Target, a tetratricopeptide repeat protein from Streptomyces: MFGASAVETLESCAGLSPVLAWVLDRKDEAVALVGRAVEGRTALLGPTHPSTLIARTYLLEFTAGPGTHPDAGAALVADCRGEVGPGHPITLDAELNHGFALVTAGRQPRALPLVRNVVSGSEHTYGIEHPKTLAARSLLSRVLGELGRFQEAAEQAELVADARTRVLGAGHPWTQWSLDRLAERQRDVDGGRNTGAEVQGETP

Starting binder, a nanobody: DVQLVESGGGLVQPGGSLRLSCAASESLFSKYAMAWYRQGPGEQRELVAVIFKSGRATYADSVKGRFTISRDNAKNMVYLLMSNLRPEDTAVYYCNRLRGSPWGQGTQVTVSS

This is the structural model for those sequences.
């Protein structure tokens, strides 16, 4: 039998994980914390309860990397779509993280249609300048660039850099990161001529 | 290679104005966001202003309200109109495709009474 205190404890564990991972750079602790939340919520509420889906989405976010199986997020996305529907914030978050997992696994052709749909859904749900919409658009830029569609990639990167400049200001670290990504994409449009230093990765 | 040529610098009194120009050797400016940077004595090169393909512009806080970036895509030119100049604006000014091109020689702006 679980009381309100047990449910609050499981919610608190999941809520700390983004702070640990992104603010405090303690990713291993974040993974352990959210992993326990996924296990506990699955046992209490089931694997497709909205609270469990949220924890599973954080787990995917923190564990995605070069060694991640390309289908690691597929079941999560299917469960989100079935439980809360397409276009729901929970589903959009899961789809974005699955798109990122596909990209890091080297499956850009599979990632492209998924990430395009996340951008469109995020624009509708949140608006064009919302941080989640811009994150999805930045991933779309990366996917397009890695597929050799350089002009399209540069166009997406510019939309992100322009929006972040307006919303966050020119001095903000995310704005500067986005300007660096735009610079990288503009070099790619030059057709691979030996110019300038290469810029690494998309993670700030 | 795209070559960028900066011009229009000079010696000016505090409160004065200058217009800097940037020309490219190729007519591709319309495809890129463009920027002005500056480097003062012993300092790192810093971003001053950006103009996106849409024509929207943004500025470093230190120059906002005093500088205006603009572009003329038909002439393959980018401009920086600098007004109400201060001694701290003294620097070599460079244009670039957001660091996507080799740096040009730049143009010296000196603000001194």
């Amino acid at each position: 039998m679980f009381g309100a205190s047990a449910v609050e404890t499981l919610e608190s564990c999941a809520g700390l994980s983004p702070v640990l991972a992104w603010v405090l750079d303690r990713k291993d602790e974040a993974v352990a914390l959210v992993g326990r939340a996924v296990e506990g919520r699955t046992a209490l509420l089931g694997p497709t309860h909205p609270s469990t889906l949220i924890a599973r989405t954080y787990l995917l976010e923190f564990t995605a990397g070069p060694g991640t199986h390309p289908d690691a997020g597929a079941a999560l996305v299917a469960d989100c779509r079935g439980e809360v529907g397409p276009g729901h914030p929970i589903t959009l978050d899961a789809e974005l993280n699955h798109g990122f997992a596909l990209v890091t696994a080297g499956r850009q052709p599979r990632a492209l249609p998924l990430v395009r749909n996340v951008v469109s859904g995020s624009e509708h749900t949140y608006g064009i300048e919302h941080p989640k919409t811009l994150a999805a658009r930045s991933l779309l830029s990366r996917v397009l660039g890695e597929l050799g569609r350089f002009q399209e990639a540069a166009e997406q990167a510019e939309l992100v850099a322009d929006a972040r400049t307006r919303v966050l200001g020119a001095g903000h670290p995310w704005t500067q990161w986005s300007l660096d990504r735009l610079a990288e994409r503009q070099r790619d449009v030059d057709g691979g001529r030996n110019t300038g230093a290469e810029v690494q990765g998309e993670t700030p | 290679d795209v070559q960028l040529v900066e011009s229009g610098g000079g010696l000016v009194q505090p409160g004065g104005s200058l217009r800097l120009s940037c020309a490219a050797s190729e007519s591709l400016f319309s495809k890129y966001a463009m920027a002005w940077y500056r480097q003062g004595p012993g300092e790192q090169r810093e971003l001053v202003a950006v103009i996106f393909k849409s024509g929207r512009a943004t500025y470093a806080d230190s120059v906002k309200g005093r500088f205006t970036i603009s572009r003329d895509n038909a002439k393959n030119m980018v401009y920086l109109l600098m007004s109400n100049l201060r001694p701290e604006d003294t620097a070599v000014y460079y244009c670039n495709r957001l660091r996507g091109s080799p740096w040009g020689q730049g143009t010296q702006v000196t603000v001194s009474s």

The site was a largely helical surface. The binder's F52 lay across target residues E158, A161, D162, L179 and L182, with L98 against L182 and A183. Around them, the binder's R56, R97 and R99 formed salt bridges with D162, D190 and D180, respectively.

Nothing was tested at the bench: all structures and binding effects were computed. Nanobody numbering is sequential, and every residue numbered above 113 belongs to the target.

## Variant 1: positions 58 and 98

T to V at position 58, with L to V at 98, was predicted to weaken binding sharply, so the starting design remained the current lead. T58 had touched T165, and L98 had covered L182 and A183. No reliable pose emerged; a shorter side chain at 98 or the missing hydroxyl at 58 could have been responsible.

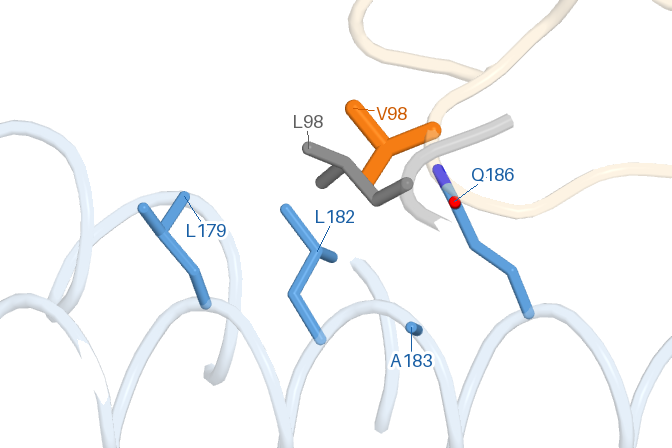
L to V at position 98 near L179, L182, A183 and Q186, with the old side chain gray, the new one orange and target residues blue. In every panel, a dashed line is a polar contact in that particular model; some don't hold up in repeat predictions, and the text doesn't count them.

## Variant 2: positions 30, 32 and 56

Three mutations, S to R at position 30, Y to L at 32 and R to N at 56, were expected to enhance affinity and became the current lead. The pose shifted. N56 hydrogen-bonded to D162's side chain and backbone, giving up a salt bridge but perhaps relieving repulsion from R166. L32 kept tyrosine's contact with Q186 but lost V189 and D190, while R30 made no lasting contact. Credit could not be divided.

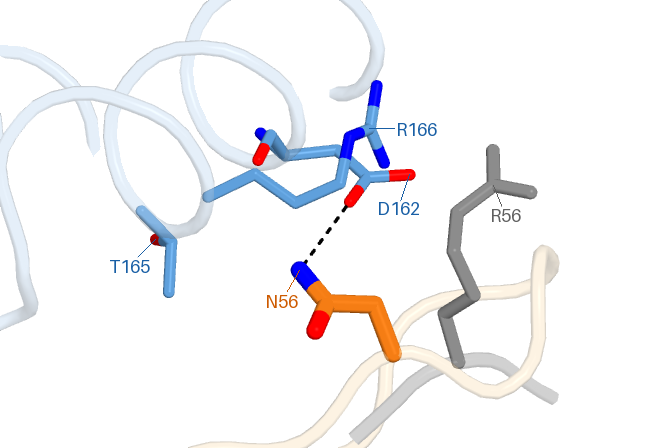
R to N at position 56, beside D162, T165 and R166.

## Variant 3: position 32

L to K at position 32, in CDR1, was predicted to weaken binding greatly and was discarded. Leucine had rested against Q186, whereas lysine yielded no dependable pose, possibly because a charge was poorly accommodated there.

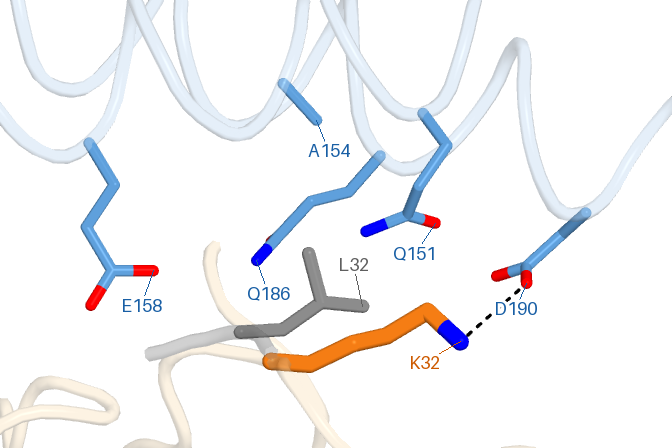
L to K at position 32, among Q151, A154, E158, Q186 and D190.

## Variant 4: positions 32, 56 and 99

Reduced affinity was expected from L to Y at position 32, N to G at 56 and R to K at 99, so none was kept. Tyrosine regained V189 and its hydrogen bond to D190, and K99 touched A183 as arginine had. Glycine, however, lost asparagine's hydrogen bonds to D162, a plausible cost that a new salt bridge from the binder's K53 to E158 apparently did not offset.

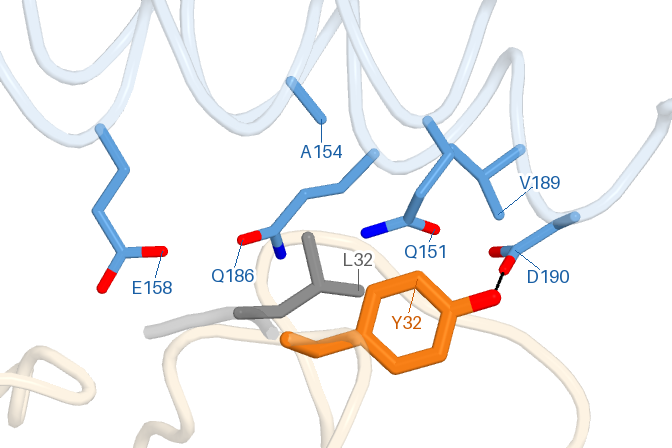
L to Y at position 32, with Q151, A154, E158, Q186, V189 and D190.

## Variant 5: position 32

With L to V at position 32, binding was predicted to weaken severely, and leucine stayed. The complex could not be modelled with confidence. Valine is shorter and branches next to the backbone, so it may have failed to reach Q186 as leucine and tyrosine did.

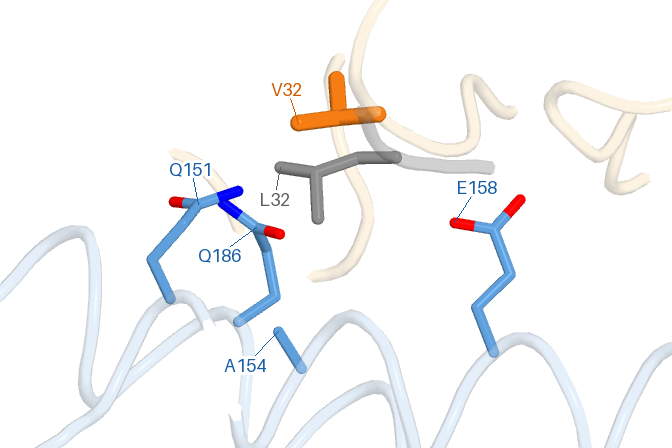
L to V at position 32, near Q151, A154, E158 and Q186.

## Variant 6: positions 32, 97 and 99

Combining L to K at position 32, R to F at 97 and R to Y at 99 was expected to reduce affinity drastically, leaving the current lead unchanged. No trustworthy pose resulted. Phenylalanine could not replace R97's salt bridge with D190, but K32 had already been damaging alone, so neither aromatic could be judged.

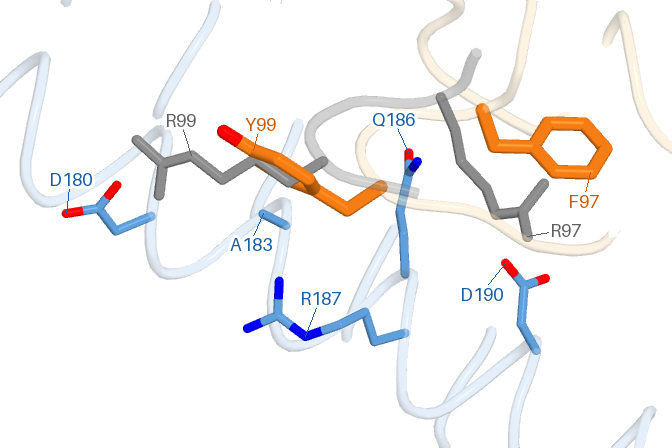
R to Y at position 99 and R to F at 97, with D180, A183, Q186, R187 and D190.

## Variant 7: positions 32 and 56

L to V at position 32, with N to D at 56, was predicted to weaken binding markedly and was dropped. The placement became uncertain. Aspartate would have faced D162 with a like charge where asparagine had donated hydrogen bonds, although V32 alone could explain the result.

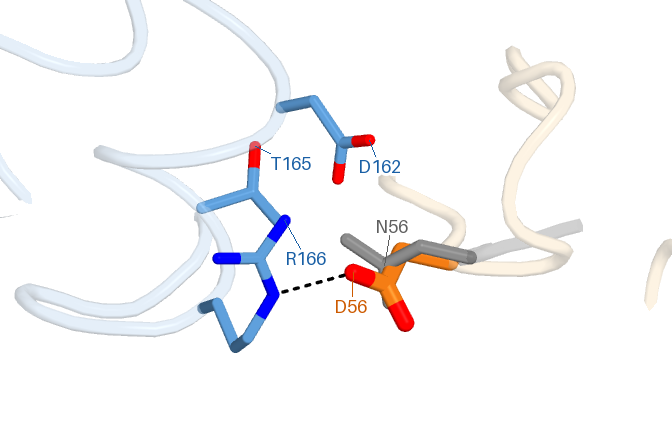
N to D at position 56, beside D162, T165 and R166.

## Variant 8: position 31

K to Y at position 31 was expected to reduce affinity and was not retained. Lysine had leaned against Q151, while tyrosine only grazed E158. Losing that contact, or a positive charge near an acidic surface, may have mattered.

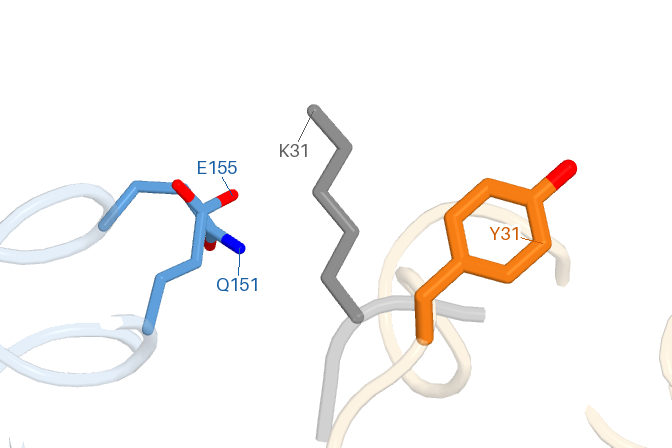
K to Y at position 31, near Q151 and E155.

## Variant 9: positions 99 and 101

Binding was predicted to strengthen with R to N at position 99 and S to P at 101, and both entered the current lead. Where arginine had touched A183, asparagine met R187 and hydrogen-bonded to D190. Proline lost serine's faint contact with D190. A neutral residue may have suited R187's neighborhood better, though neither CDR3 mutation was isolated.

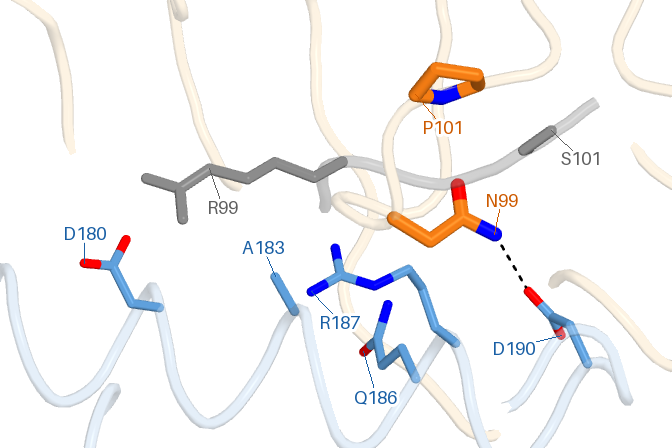
R to N at position 99 and S to P at 101, with D180, A183, Q186, R187 and D190.

## Variant 10: positions 52 and 99

F to L at position 52, with N to D at 99, was expected to reduce affinity steeply; neither was carried forward. No convincing pose was found. Leucine probably covered less of the broad patch beneath F52, and aspartate would have brought a negative charge to where N99 had bonded with D190.

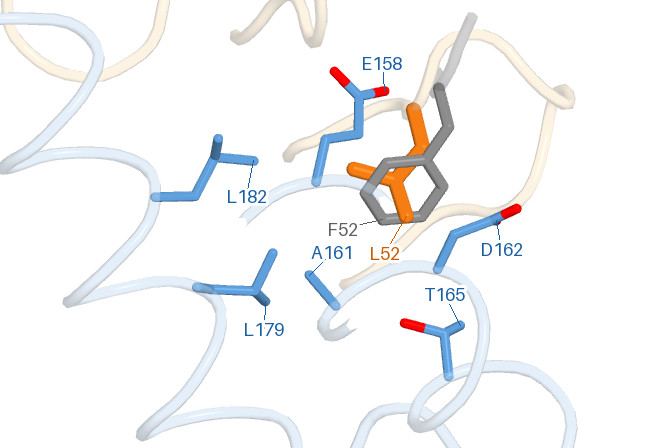
F to L at position 52, against E158, A161, D162, T165, L179 and L182.

## Variant 11: positions 31 and 56

K to H at position 31 and N to F at 56 were together predicted to weaken binding, so the current lead stood. Histidine, like lysine in this pose, only brushed E158. Phenylalanine lay against T165 and R166 but could not hydrogen-bond to D162, and the binder's N99 lost its contacts with R187 and D190. Those polar losses were a plausible cause.

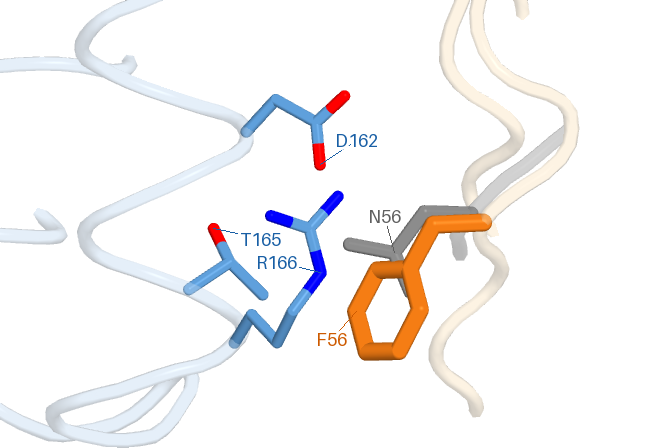
N to F at position 56, beside D162, T165 and R166.

## Variant 12: positions 57 and 98

A to G at position 57, with L to F at 98, was expected to enhance affinity, and the pair joined the current lead. Position 57 hardly reached T165 either way. In CDR3, leucine had by then contacted only L182, whereas phenylalanine spanned L179, L182 and A183, suggesting better coverage of this hydrophobic patch.

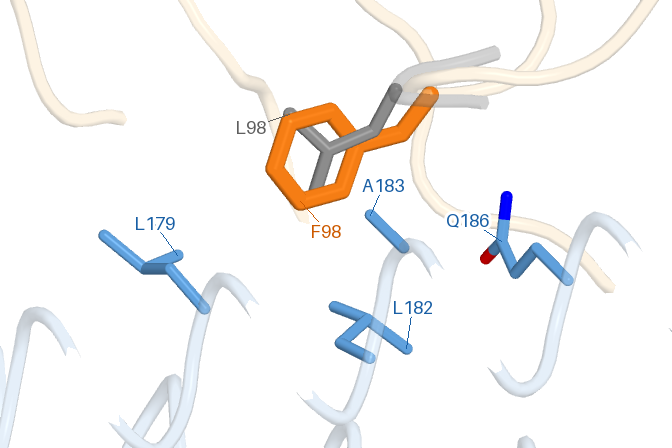
L to F at position 98, against L179, L182, A183 and Q186.

## Variant 13: positions 33 and 101

A large drop in affinity was expected from A to L at position 33 and P to A at 101, and both were set aside. The model gave no secure pose. P101 had only skimmed R187 and D190, but A33's backbone had hydrogen-bonded to Q186, so crowding at that close approach seemed the likelier cause.

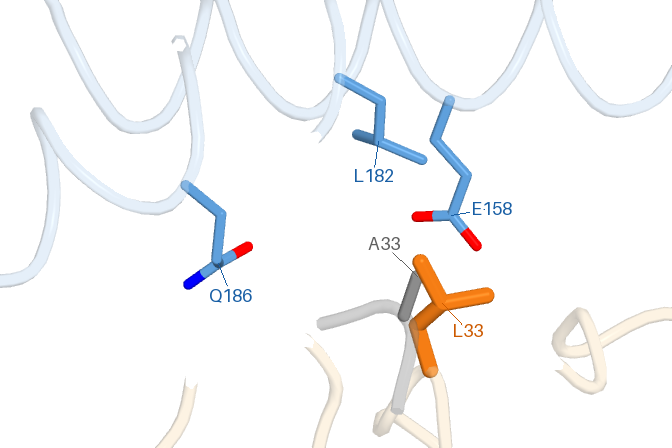
A to L at position 33, near E158, L182 and Q186.

## Variant 14: position 101

P to I at position 101 was predicted to strengthen binding and gave the new current lead. Isoleucine turned proline's glancing contacts into packing against R187 and D190, and its backbone hydrogen-bonded to D190, plausibly through the amide hydrogen that proline lacks. The binder's R30 also engaged Q151 and V189.

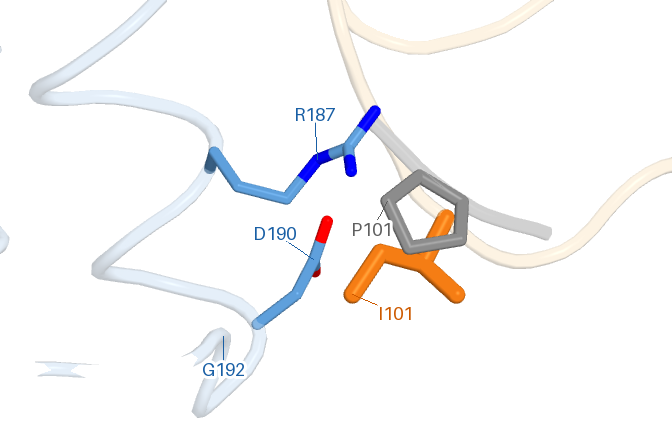
P to I at position 101, beside R187, D190 and G192.

## Variant 15: positions 54 and 98

S to I at position 54, with F to Y at 98, was expected to reduce affinity substantially and was rejected. The pose was unresolved. Isoleucine removed the hydroxyl suited to S54's hydrogen bond with D162, while tyrosine added one at the hydrophobic patch; either could have hurt.

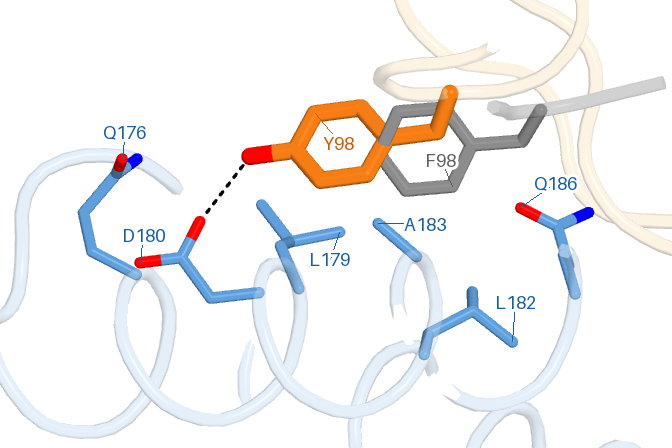
F to Y at position 98, with Q176, L179, D180, L182, A183 and Q186.

## Variant 16: position 99

N to W at position 99 was predicted to weaken binding considerably, so asparagine remained. N99 had hydrogen-bonded to R187 and the backbone of A183; tryptophan merely rested on A183. The binder's I101 also lost R187, suggesting that the bulky ring disturbed its neighbors.

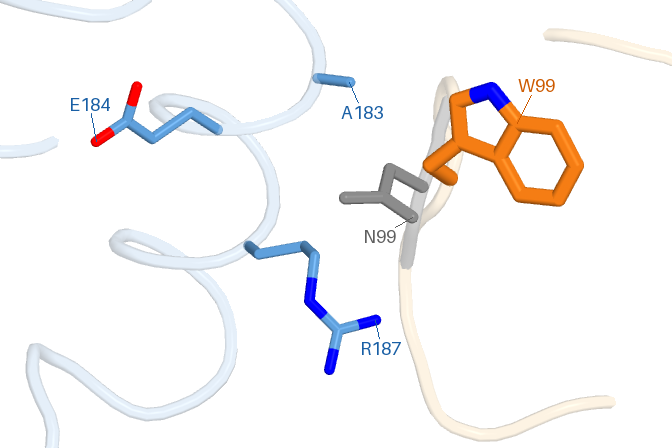
N to W at position 99, near A183, E184 and R187.

## Variant 17: position 57

G to A at position 57 was expected to leave affinity about the same, and glycine was retained. Both residues scarcely met T165. This reversal pointed to F98 as the source of variant 12's gain.

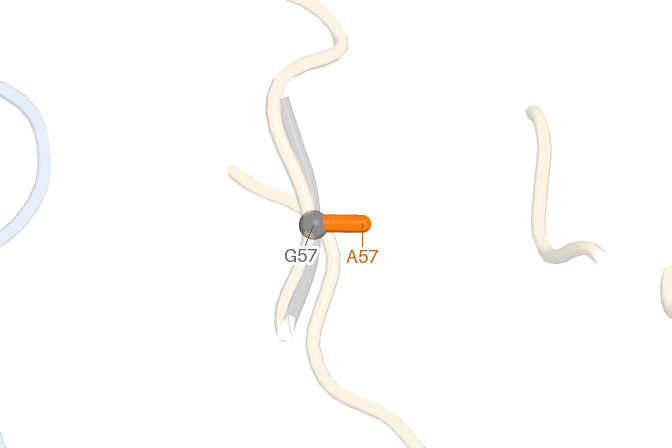
G to A at position 57, with no target residue close enough to draw.

## Variant 18: positions 33 and 97

A to S at position 33, with R to Q at 97, was predicted to weaken binding strongly and was not adopted. No credible pose formed. Glutamine could not keep R97's salt bridge with D190, and serine may have disturbed A33's backbone hydrogen bonds to E158 and Q186.

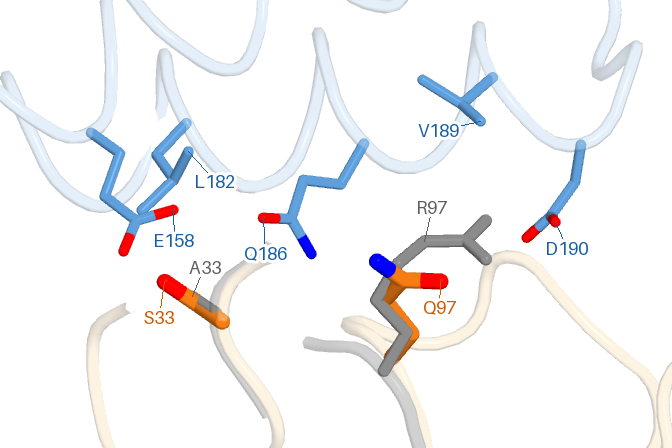
A to S at position 33 and R to Q at 97, laid onto the earlier design's pose, with E158, L182, Q186, V189 and D190.

## The final design

Variant 14 was best overall, carrying R30, L32, N56, G57, F98, N99 and I101. Its interface was modelled confidently, and it was predicted to bind far more strongly than the start.

Final sequence: DVQLVESGGGLVQPGGSLRLSCAASESLFRKLAMAWYRQGPGEQRELVAVIFKSGNGTYADSVKGRFTISRDNAKNMVYLLMSNLRPEDTAVYYCNRFNGIPWGQGTQVTVSS

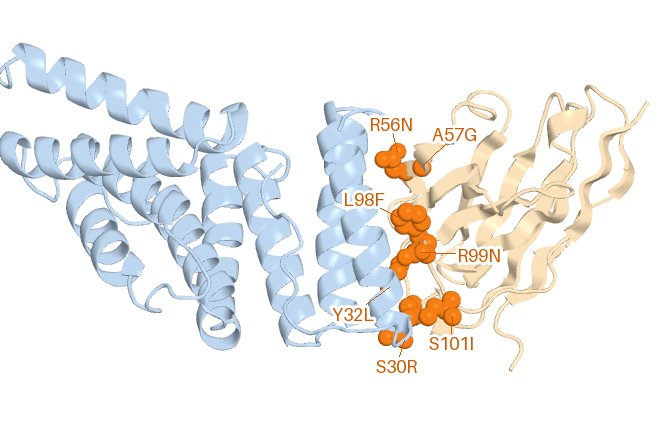
The final complex, with the target pale blue, the binder pale orange and side chains differing from the start as orange spheres.

The predictions favored phenylalanines at binder positions 52 and 98 over the target's L179 and L182, surrounded by polar contacts: S54 and N56 to D162, N99 to A183 and R187, and R97 to D190. They also favored leucine at 32 against Q186, isoleucine at 101 against R187 and D190, and a small alanine at 33, whose backbone bonded to E158 and Q186. R30 reached Q151, while position 57 accepted glycine or alanine.

The clearest changes to avoid were lysine or valine at 32, tryptophan at 99 and, less severely, tyrosine at 31. The predictions also disfavored shrinking 52 or 98, enlarging 33, removing the charge at 97, and putting acidic or nonpolar residues beside D162, though that evidence came only from combined mutations.